# Substitutions in a minibinder against a CENP-V/GFA domain protein

The starting design was a helical, 67-residue minibinder modelled against a CENP-V/GFA domain-containing protein from Gammaproteobacteria. All structures and binding outcomes were computed, and none was checked by experiment.

Target sequence: MRYIGSCHCQKIKFACEFELKQPTICNCSYCTKRHTILHIVDEIKIYEGKKDLTSYTFNKMKGVHHFCKHCGIFIYSIPPEPIYPYAISLCTLDKCDWEHLPLFHFEGRSL

Starting design: QLNFEMTNVKSLIKVIKKFIKIAPPKIKKKAKRLLRFAENLFDEDSGFHALARQELIRLADENEKAQ

Backbone model:
């Protein structure tokens, strides 16, 4: 199914395509601070505000997290290896019925 | 079927290993790549293991449709 999303300031607008399965929240240190509801998407197209994207990487990770450089909203990430295409936050989608699905709590914290 | 709760990194890796044993060759190849990805992640604080879990669910769905 195809979805439309945007950042808070509306400078970035995107489309993505995926089958909504299980909305996921992670409790790792990064995810706790950004508080996102994660989902893999098959495709993403930034049709407005591609120049307004900024990126974040940390430690030795080759995965990349893209945000709006103006309002700080997370838009999408690329995994360190192409095991899956992209991930987004369901919270950025305009018309997505994820709230009627069970939210899965993944324990991503290190031991 | 994925009968185990995959709530953390260790249990995720266990379930991927079990899924590999029952998957047909094309899906097994993808699941083996996913296992290496999950085992070799050094960034435990990025949500990538949570997303690896979602990819396993997608592979399991692909396996069911192939039956």
């Amino acid at each position: 199914m195809r979805y439309i999303g945007s950042c808070h300031c509306q400078k970035i607008k995107f489309a993505c395509e995926f089958e909504l399965k299980q909305p996921t929240i992670c409790n790792c240190s990064y995810c706790t601070k950004r508080h996102t509801i994660l989902h893999i998407v098959d495709e993403i197209k930034i049709y407005e505000g591609k120049k307004d994207l900024t990126s974040y990487t940390f430690n030795k990770m080759k995965g990349v997290h893209h945000f709006c450089k103006h309002c700080g909203i997370f838009i999408y990430s690329i995994p360190p290896e192409p095991i899956y295409p992209y991930a987004i936050s369901l919270c950025t989608l305009d018309k997505c019925d994820w709230e009627h699905l069970p939210l899965f709590h993944f324990e991503g914290r290190s031991l | 079927q994925l009968n185990f709760e995959m709530t953390n990194v260790k249990s995720l890796i266990k379930v991927i290993k079990k899924f590999i044993k029952i998957a047909p060759p094309k899906i097994k190849k993808k699941a083996k790549r996913l296992l290496r990805f999950a085992e070799n992640l050094f960034d435990e604080d990025s949500g990538f293991h949570a997303l690896a879990r979602q990819e396993l669910i997608r592979l399991a769905d692909e396996n069911e449709k192939a039956q």

Helix 3 of the binder supplied most of the interface. Its Phe48, Ala50 and Leu51 lay against largely nonpolar surface, Arg53 and Gln54 made hydrogen bonds, and Arg58 and Asp61 formed salt bridges. Helix 2 rested on the target loop around Pro80, while binder residues 7 to 9 ran beside target Phe104, Phe106 and Glu107. Each variant was made from the best design so far, called the template, and compared with it.

## Helix 3 and its neighbours

The first variant combined Thr7 to Met, Asp45 to His and Phe48 to Val, and was predicted to bind far worse. It could not be placed reliably on the target. In the template, Phe48 had lain against target Met61, Gly63, His65, Pro79 and Pro80, and Asp45 had hydrogen-bonded to target Ser29. Valine probably could not cover the ring's surface, although the substitutions were not tested separately.

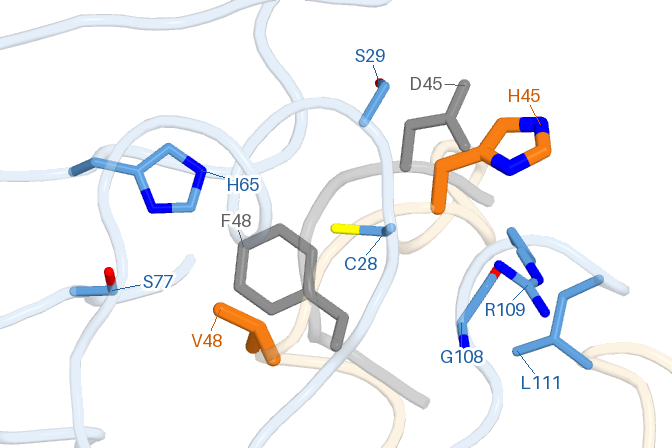
Phe48 to Val and Asp45 to His near target Ser29 and His65, with old side chains gray, new ones orange and target residues blue. Only one of the repeated predictions is pictured each time, with dashes for its possible hydrogen bonds; the text follows the consensus of the predictions, so the two can differ.

Leu34 to Ile with Arg58 to Leu was predicted to weaken binding. Ile34, in helix 2, only grazed target Ile83. Leu58 touched target Lys21 and Ile40 but could not keep the salt bridge to target Asp42, a plausible source of the loss.

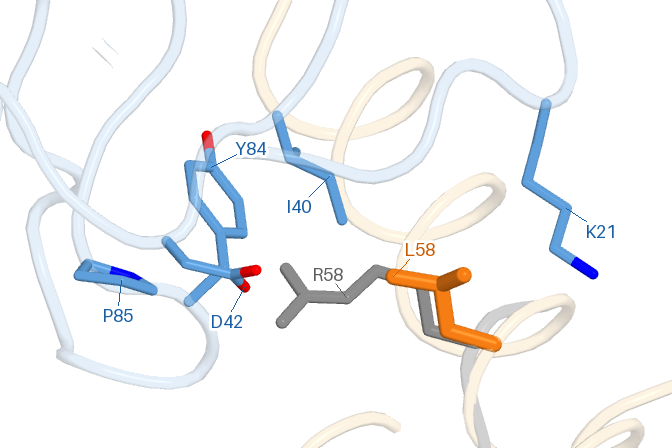
Arg58 to Leu beside target Lys21, Ile40 and Asp42.

Pairing His49 to Met with Leu51 to Phe greatly weakened predicted binding, leaving no dependable model of the complex. His49 had rested on target Phe106, and Leu51 among target Leu38, Tyr84 and Ala87, where a phenyl ring may have been too bulky.

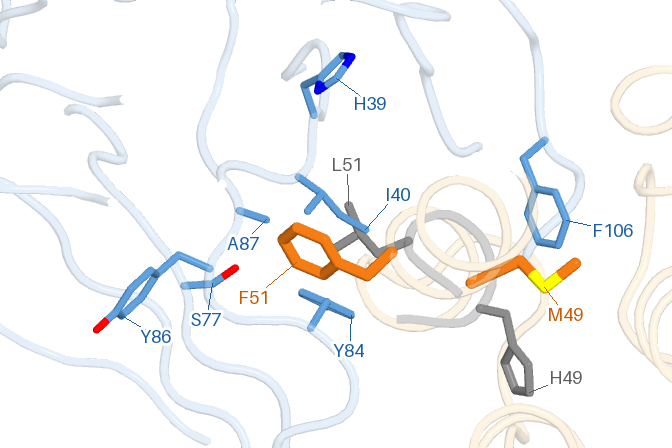
Leu51 to Phe and His49 to Met, laid onto the template's pose, near target Tyr84, Ala87 and Phe106.

## Helix 2 and the flanking contacts

Asn40 to Lys with Leu41 to Tyr was predicted to strengthen binding. Both helix 2 positions had made little contact. Lys40 now formed a salt bridge with target Glu81, and Tyr41 lay against target Met61 and Glu81. A complementary charge and a broader side chain apparently extended the interface, and this variant became the template.

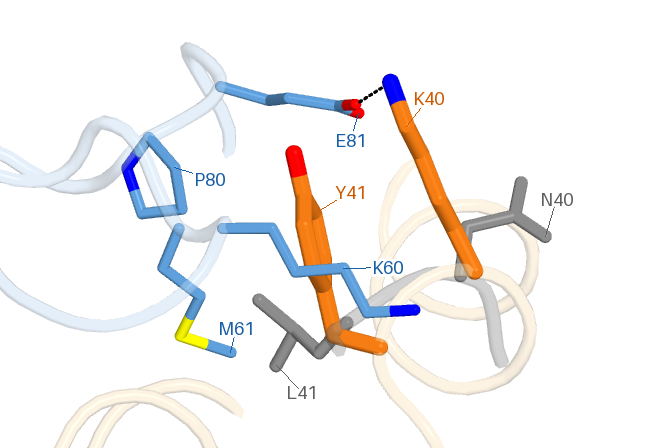
Leu41 to Tyr and Asn40 to Lys beside target Met61, Pro80 and Glu81.

A variant carrying Met6 to Ile, Asn8 to Trp and Arg58 to Val was predicted to bind far worse. Its placement was too uncertain to assign contacts. Valine could not pair with target Asp42, and tryptophan may have fitted poorly where Asn8 had met target Glu107.

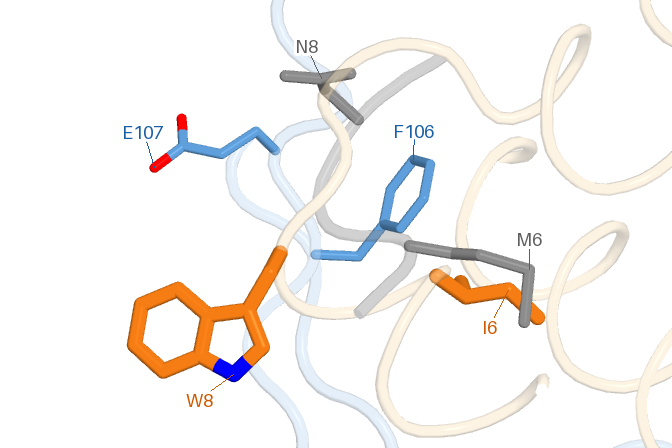
Asn8 to Trp and Met6 to Ile, laid onto the template's pose, beside target Phe106 and Glu107.

Tyr41 to Trp, Asp43 to Asn and Gln54 to Glu left predicted binding about the same, and were not kept. Trp41 still covered target Met61, and the Asn43 backbone bonded to target Ser110. Glu54, lacking glutamine's donor group, lost hydrogen bonds to target Gln22, Thr24 and Leu38 but gained one to target His39. Gains and losses may have cancelled.

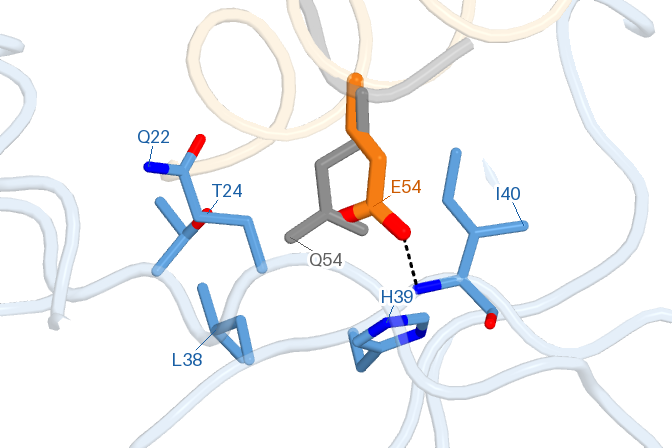
Gln54 to Glu among target Gln22, Thr24, Leu38, His39 and Ile40.

Together, Phe37 to Ile, Ser46 to Phe and Glu55 to Ile were predicted to weaken binding. Phe46 reached target Pro80 and Ile55 reached target Pro85, but residue 37 shifted from target Met61, Pro80 and Ile83 to Glu81 and Tyr84. Binder Lys40 and Tyr41 both lost target Glu81, which perhaps outweighed the added nonpolar contact.

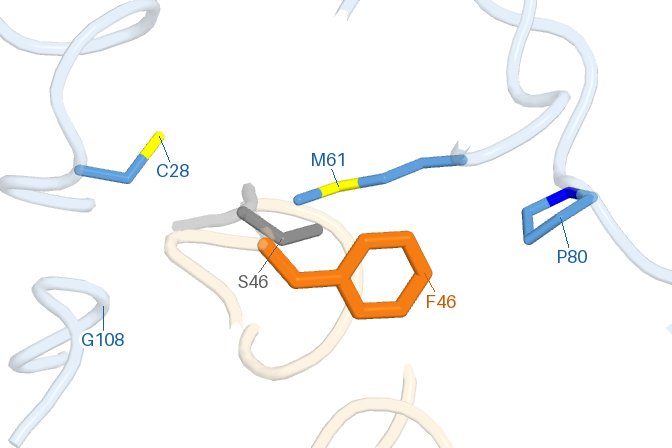
Ser46 to Phe near target Met61 and Pro80.

## The N-terminal segment and the helix 3 face

Val9 to Pro with Leu56 to Tyr made little difference to predicted binding, so the template stayed. Pro9, in helix 1, sat more fully against target Phe106, while position 56 made no lasting target contact with either side chain.

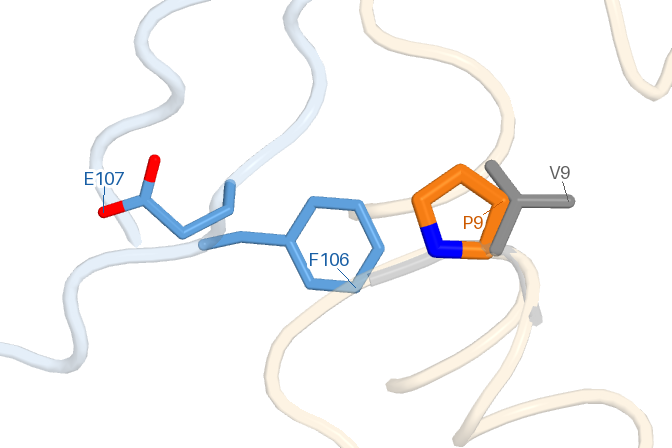
Val9 to Pro beside target Phe106 and Glu107.

The combination of Thr7 to Lys, Glu44 to Pro and Leu51 to Val was predicted to bind about equally well, and was not adopted. Lys7 kept the backbone hydrogen bond to target Glu107. Pro44 gave up a hydrogen bond to target Asn59 and touched target Gly108 instead. The smaller Val51 retained leucine's target partners except His39.

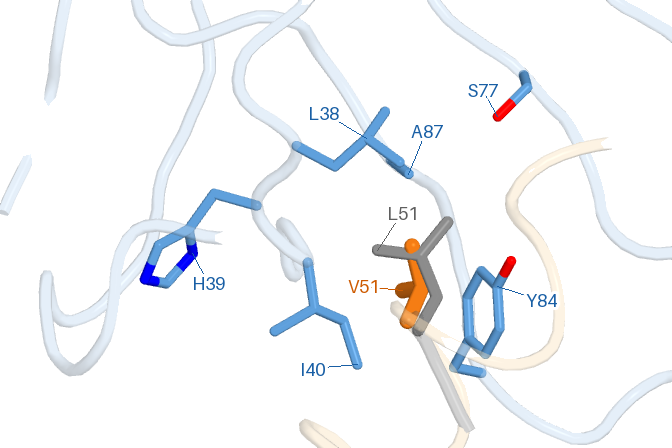
Leu51 to Val among target Leu38, Ile40, Tyr84 and Ala87.

Asp43 to Leu, Arg58 to Glu and Asp61 to Thr weakened predicted binding. With its charge reversed, residue 58 left target Ile40 and Asp42 and paired with target Lys21, to which Thr61 now made only a hydrogen bond. The original arrangement, with a partner for each target charge, seemed the better match.

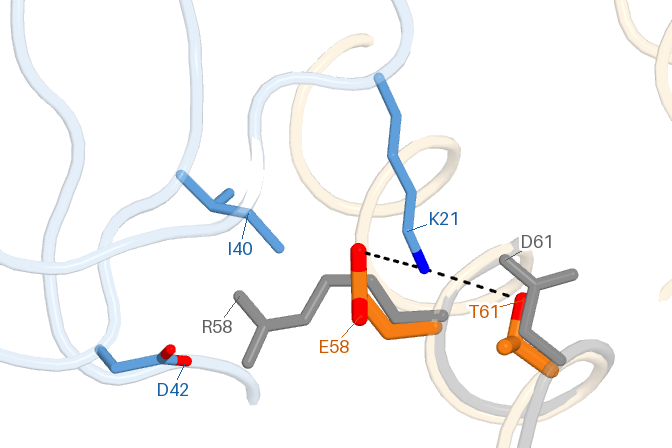
Arg58 to Glu and Asp61 to Thr beside target Lys21, Ile40 and Asp42.

With Thr7 to Asn and Leu34 to Ile, predicted binding was essentially unchanged, and the template was retained. Asn7 preserved the bond to target Glu107, which used only backbone atoms, and Ile34 stayed on target Ile83. This tolerance suggested that Arg58 to Leu had been the costly part of the earlier Ile34 variant.

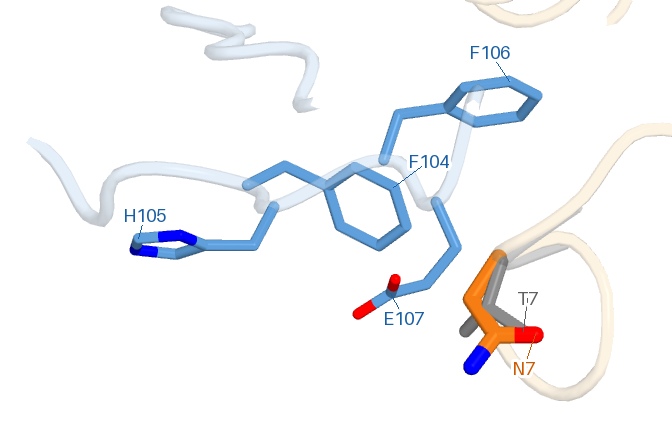
Thr7 to Asn alongside target Phe104, His105, Phe106 and Glu107.

The variant with Asn8 to Phe, Phe48 to Leu and Asp61 to Glu was predicted to bind worse. Glu61 kept the salt bridge to target Lys21, while Phe8 only brushed target Phe106 and Glu107. Leu48 held target Met61 and Pro80 but lost Gly63, His65, Ile78 and Pro79, again suggesting that this patch needed the ring's reach.

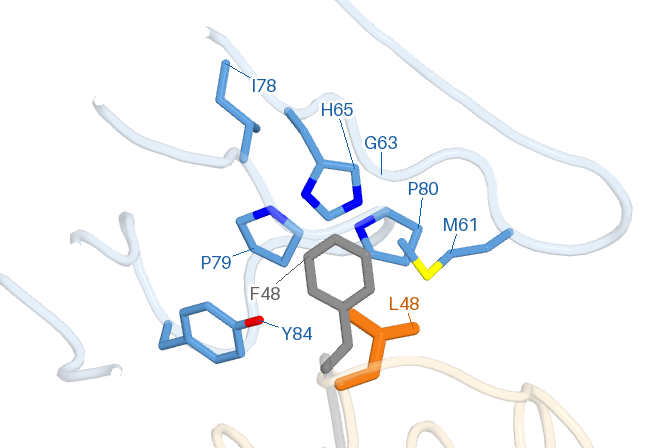
Phe48 to Leu among target Met61, His65, Pro79 and Pro80.

Phe48 to Ile with Ala50 to Leu was predicted to weaken binding greatly. Ile48 touched only target Pro80, and Leu50 exchanged target Cys26 for Thr24 while staying on target Phe106. Losing the ring probably mattered, and extra bulk at position 50 may have added to the cost.

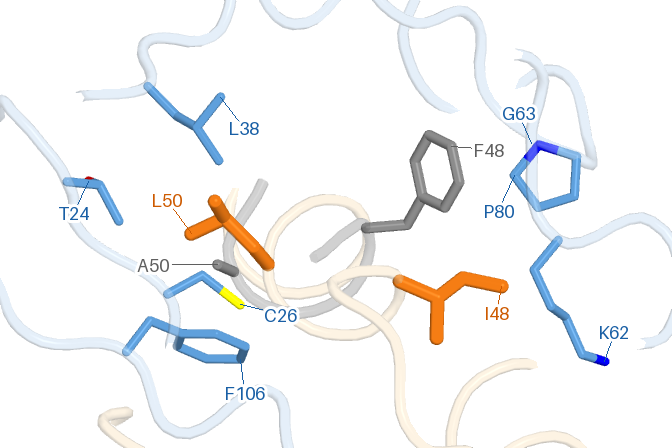
Phe48 to Ile and Ala50 to Leu near target Thr24, Cys26, Pro80 and Phe106.

Predicted binding fell sharply with Asp45 to Ile and Leu51 to Phe, and no reliable complex emerged. An isoleucine side chain could not reproduce the hydrogen bonds from loop residue Asp45 to target Ser29. Phe51 had appeared in an earlier large loss, consistent with crowding, though neither variant isolated it.

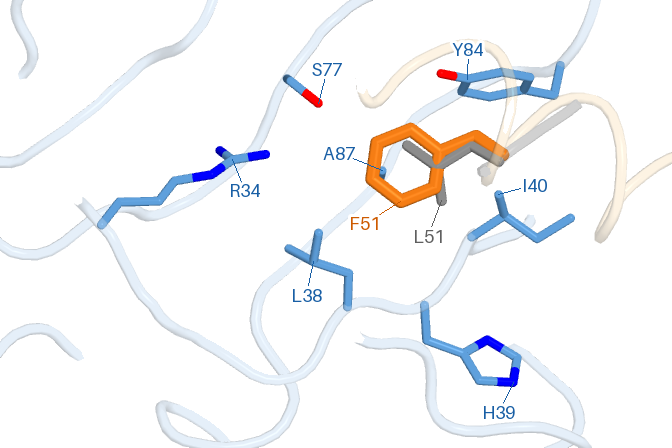
Leu51 to Phe among target Leu38, His39, Ile40, Tyr84 and Ala87.

Thr7 to Ile, Leu51 to Val and Ile57 to Val were predicted to strengthen binding, and all were carried into a new template. Ile7 kept the backbone bond, and Val51 sat among target Leu38, Ile40, Tyr84 and Ala87. Binder Val57 and Gln54 settled against target Gln22, and binder Glu55 against target Ile40. Smaller side chains may have let helix 3 seat more closely, but Val51 had also occurred in a neutral variant, so no single substitution could be credited.

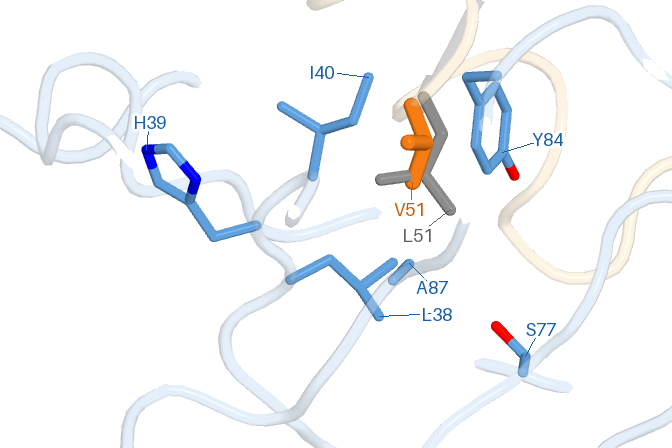
Leu51 to Val near target Leu38, His39, Ile40 and Tyr84.

## The patch around target Phe104 and Phe106

Val9 to Pro with Arg53 to His was predicted to weaken binding. Pro9 remained on target Phe106, and His53 kept arginine's hydrogen bond to target Gln22 and its contacts with both target phenylalanines. The direct contacts therefore did not explain the result, although binder Gln54 and Glu55 lost their recently gained packing.

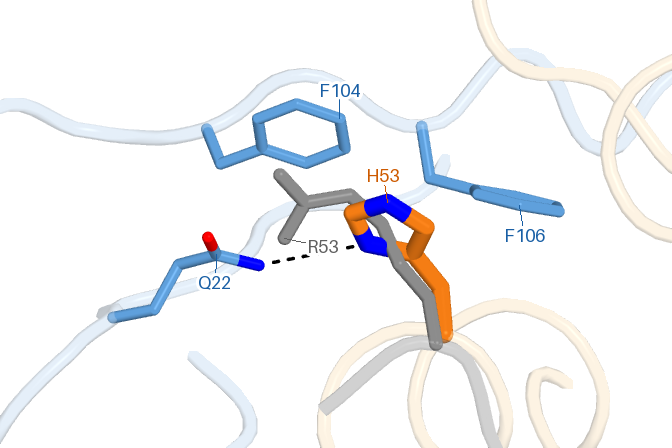
Arg53 to His beside target Gln22, Phe104 and Phe106.

Combining Val9 to Pro with Arg53 to Asn gave a variant predicted to bind worse. The short Asn53 kept target Phe106 but lost Gln22 and Phe104, and binder Gln54 and Val57 no longer packed against target Gln22. Since Pro9 had been tolerated in an earlier template, losing arginine was the likelier cause in both variants.

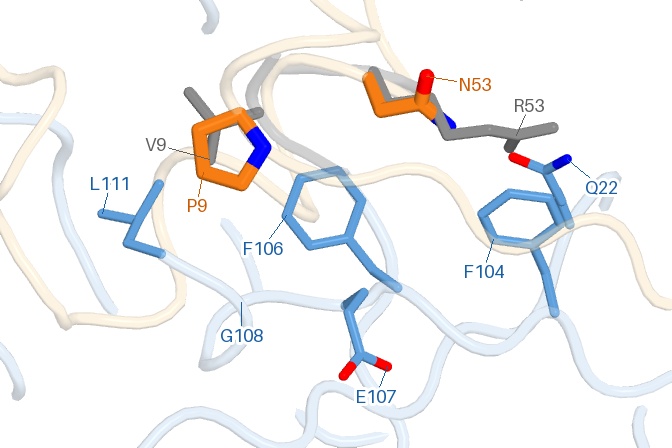
Arg53 to Asn and Val9 to Pro near target Gln22, Phe104 and Phe106.

## The whole interface

The best design carried Thr7 to Ile, Asn40 to Lys, Leu41 to Tyr, Leu51 to Val and Ile57 to Val. It had a confidently modelled interface and was predicted to bind better than the start.

Final design: QLNFEMINVKSLIKVIKKFIKIAPPKIKKKAKRLLRFAEKYFDEDSGFHAVARQELVRLADENEKAQ

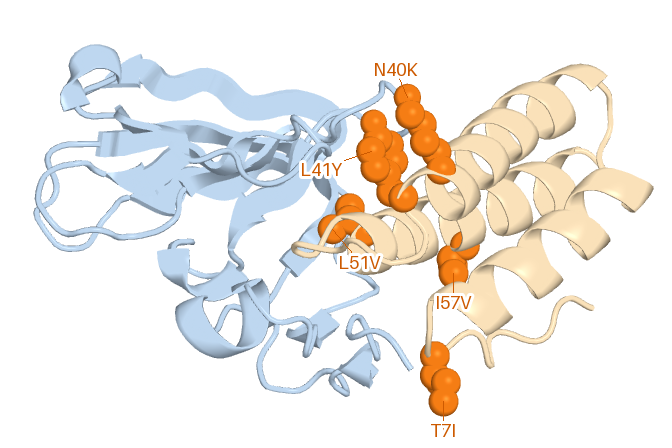
The final complex, with the target pale blue, the binder pale orange and side chains that differ from the start as orange spheres.

The predictions favored a binder anchored by helix 3, although every preference was inferred from combined substitutions. That meant an aromatic Phe48 spanning target Met61, His65 and Pro80, a small residue at 50, and valine or leucine at 51. Polar support came from Arg53 at target Gln22 and Phe104, a hydrogen-bonding residue at 54, a positive charge at 58 for target Asp42, and a negative charge at 61 for target Lys21. On helix 2, the predictions favored keeping Phe37, with lysine at 40 facing target Glu81 and an aromatic residue at 41 on target Met61. Binder position 7 bonded through its backbone and accepted varied side chains.

The substitutions to avoid, on this evidence, were aliphatic residues at 48, phenylalanine at 51 and replacements of Arg53 or Arg58. Large aromatics at 8 and removal of Asp45 also accompanied weaker predicted binding, though always alongside other suspect changes.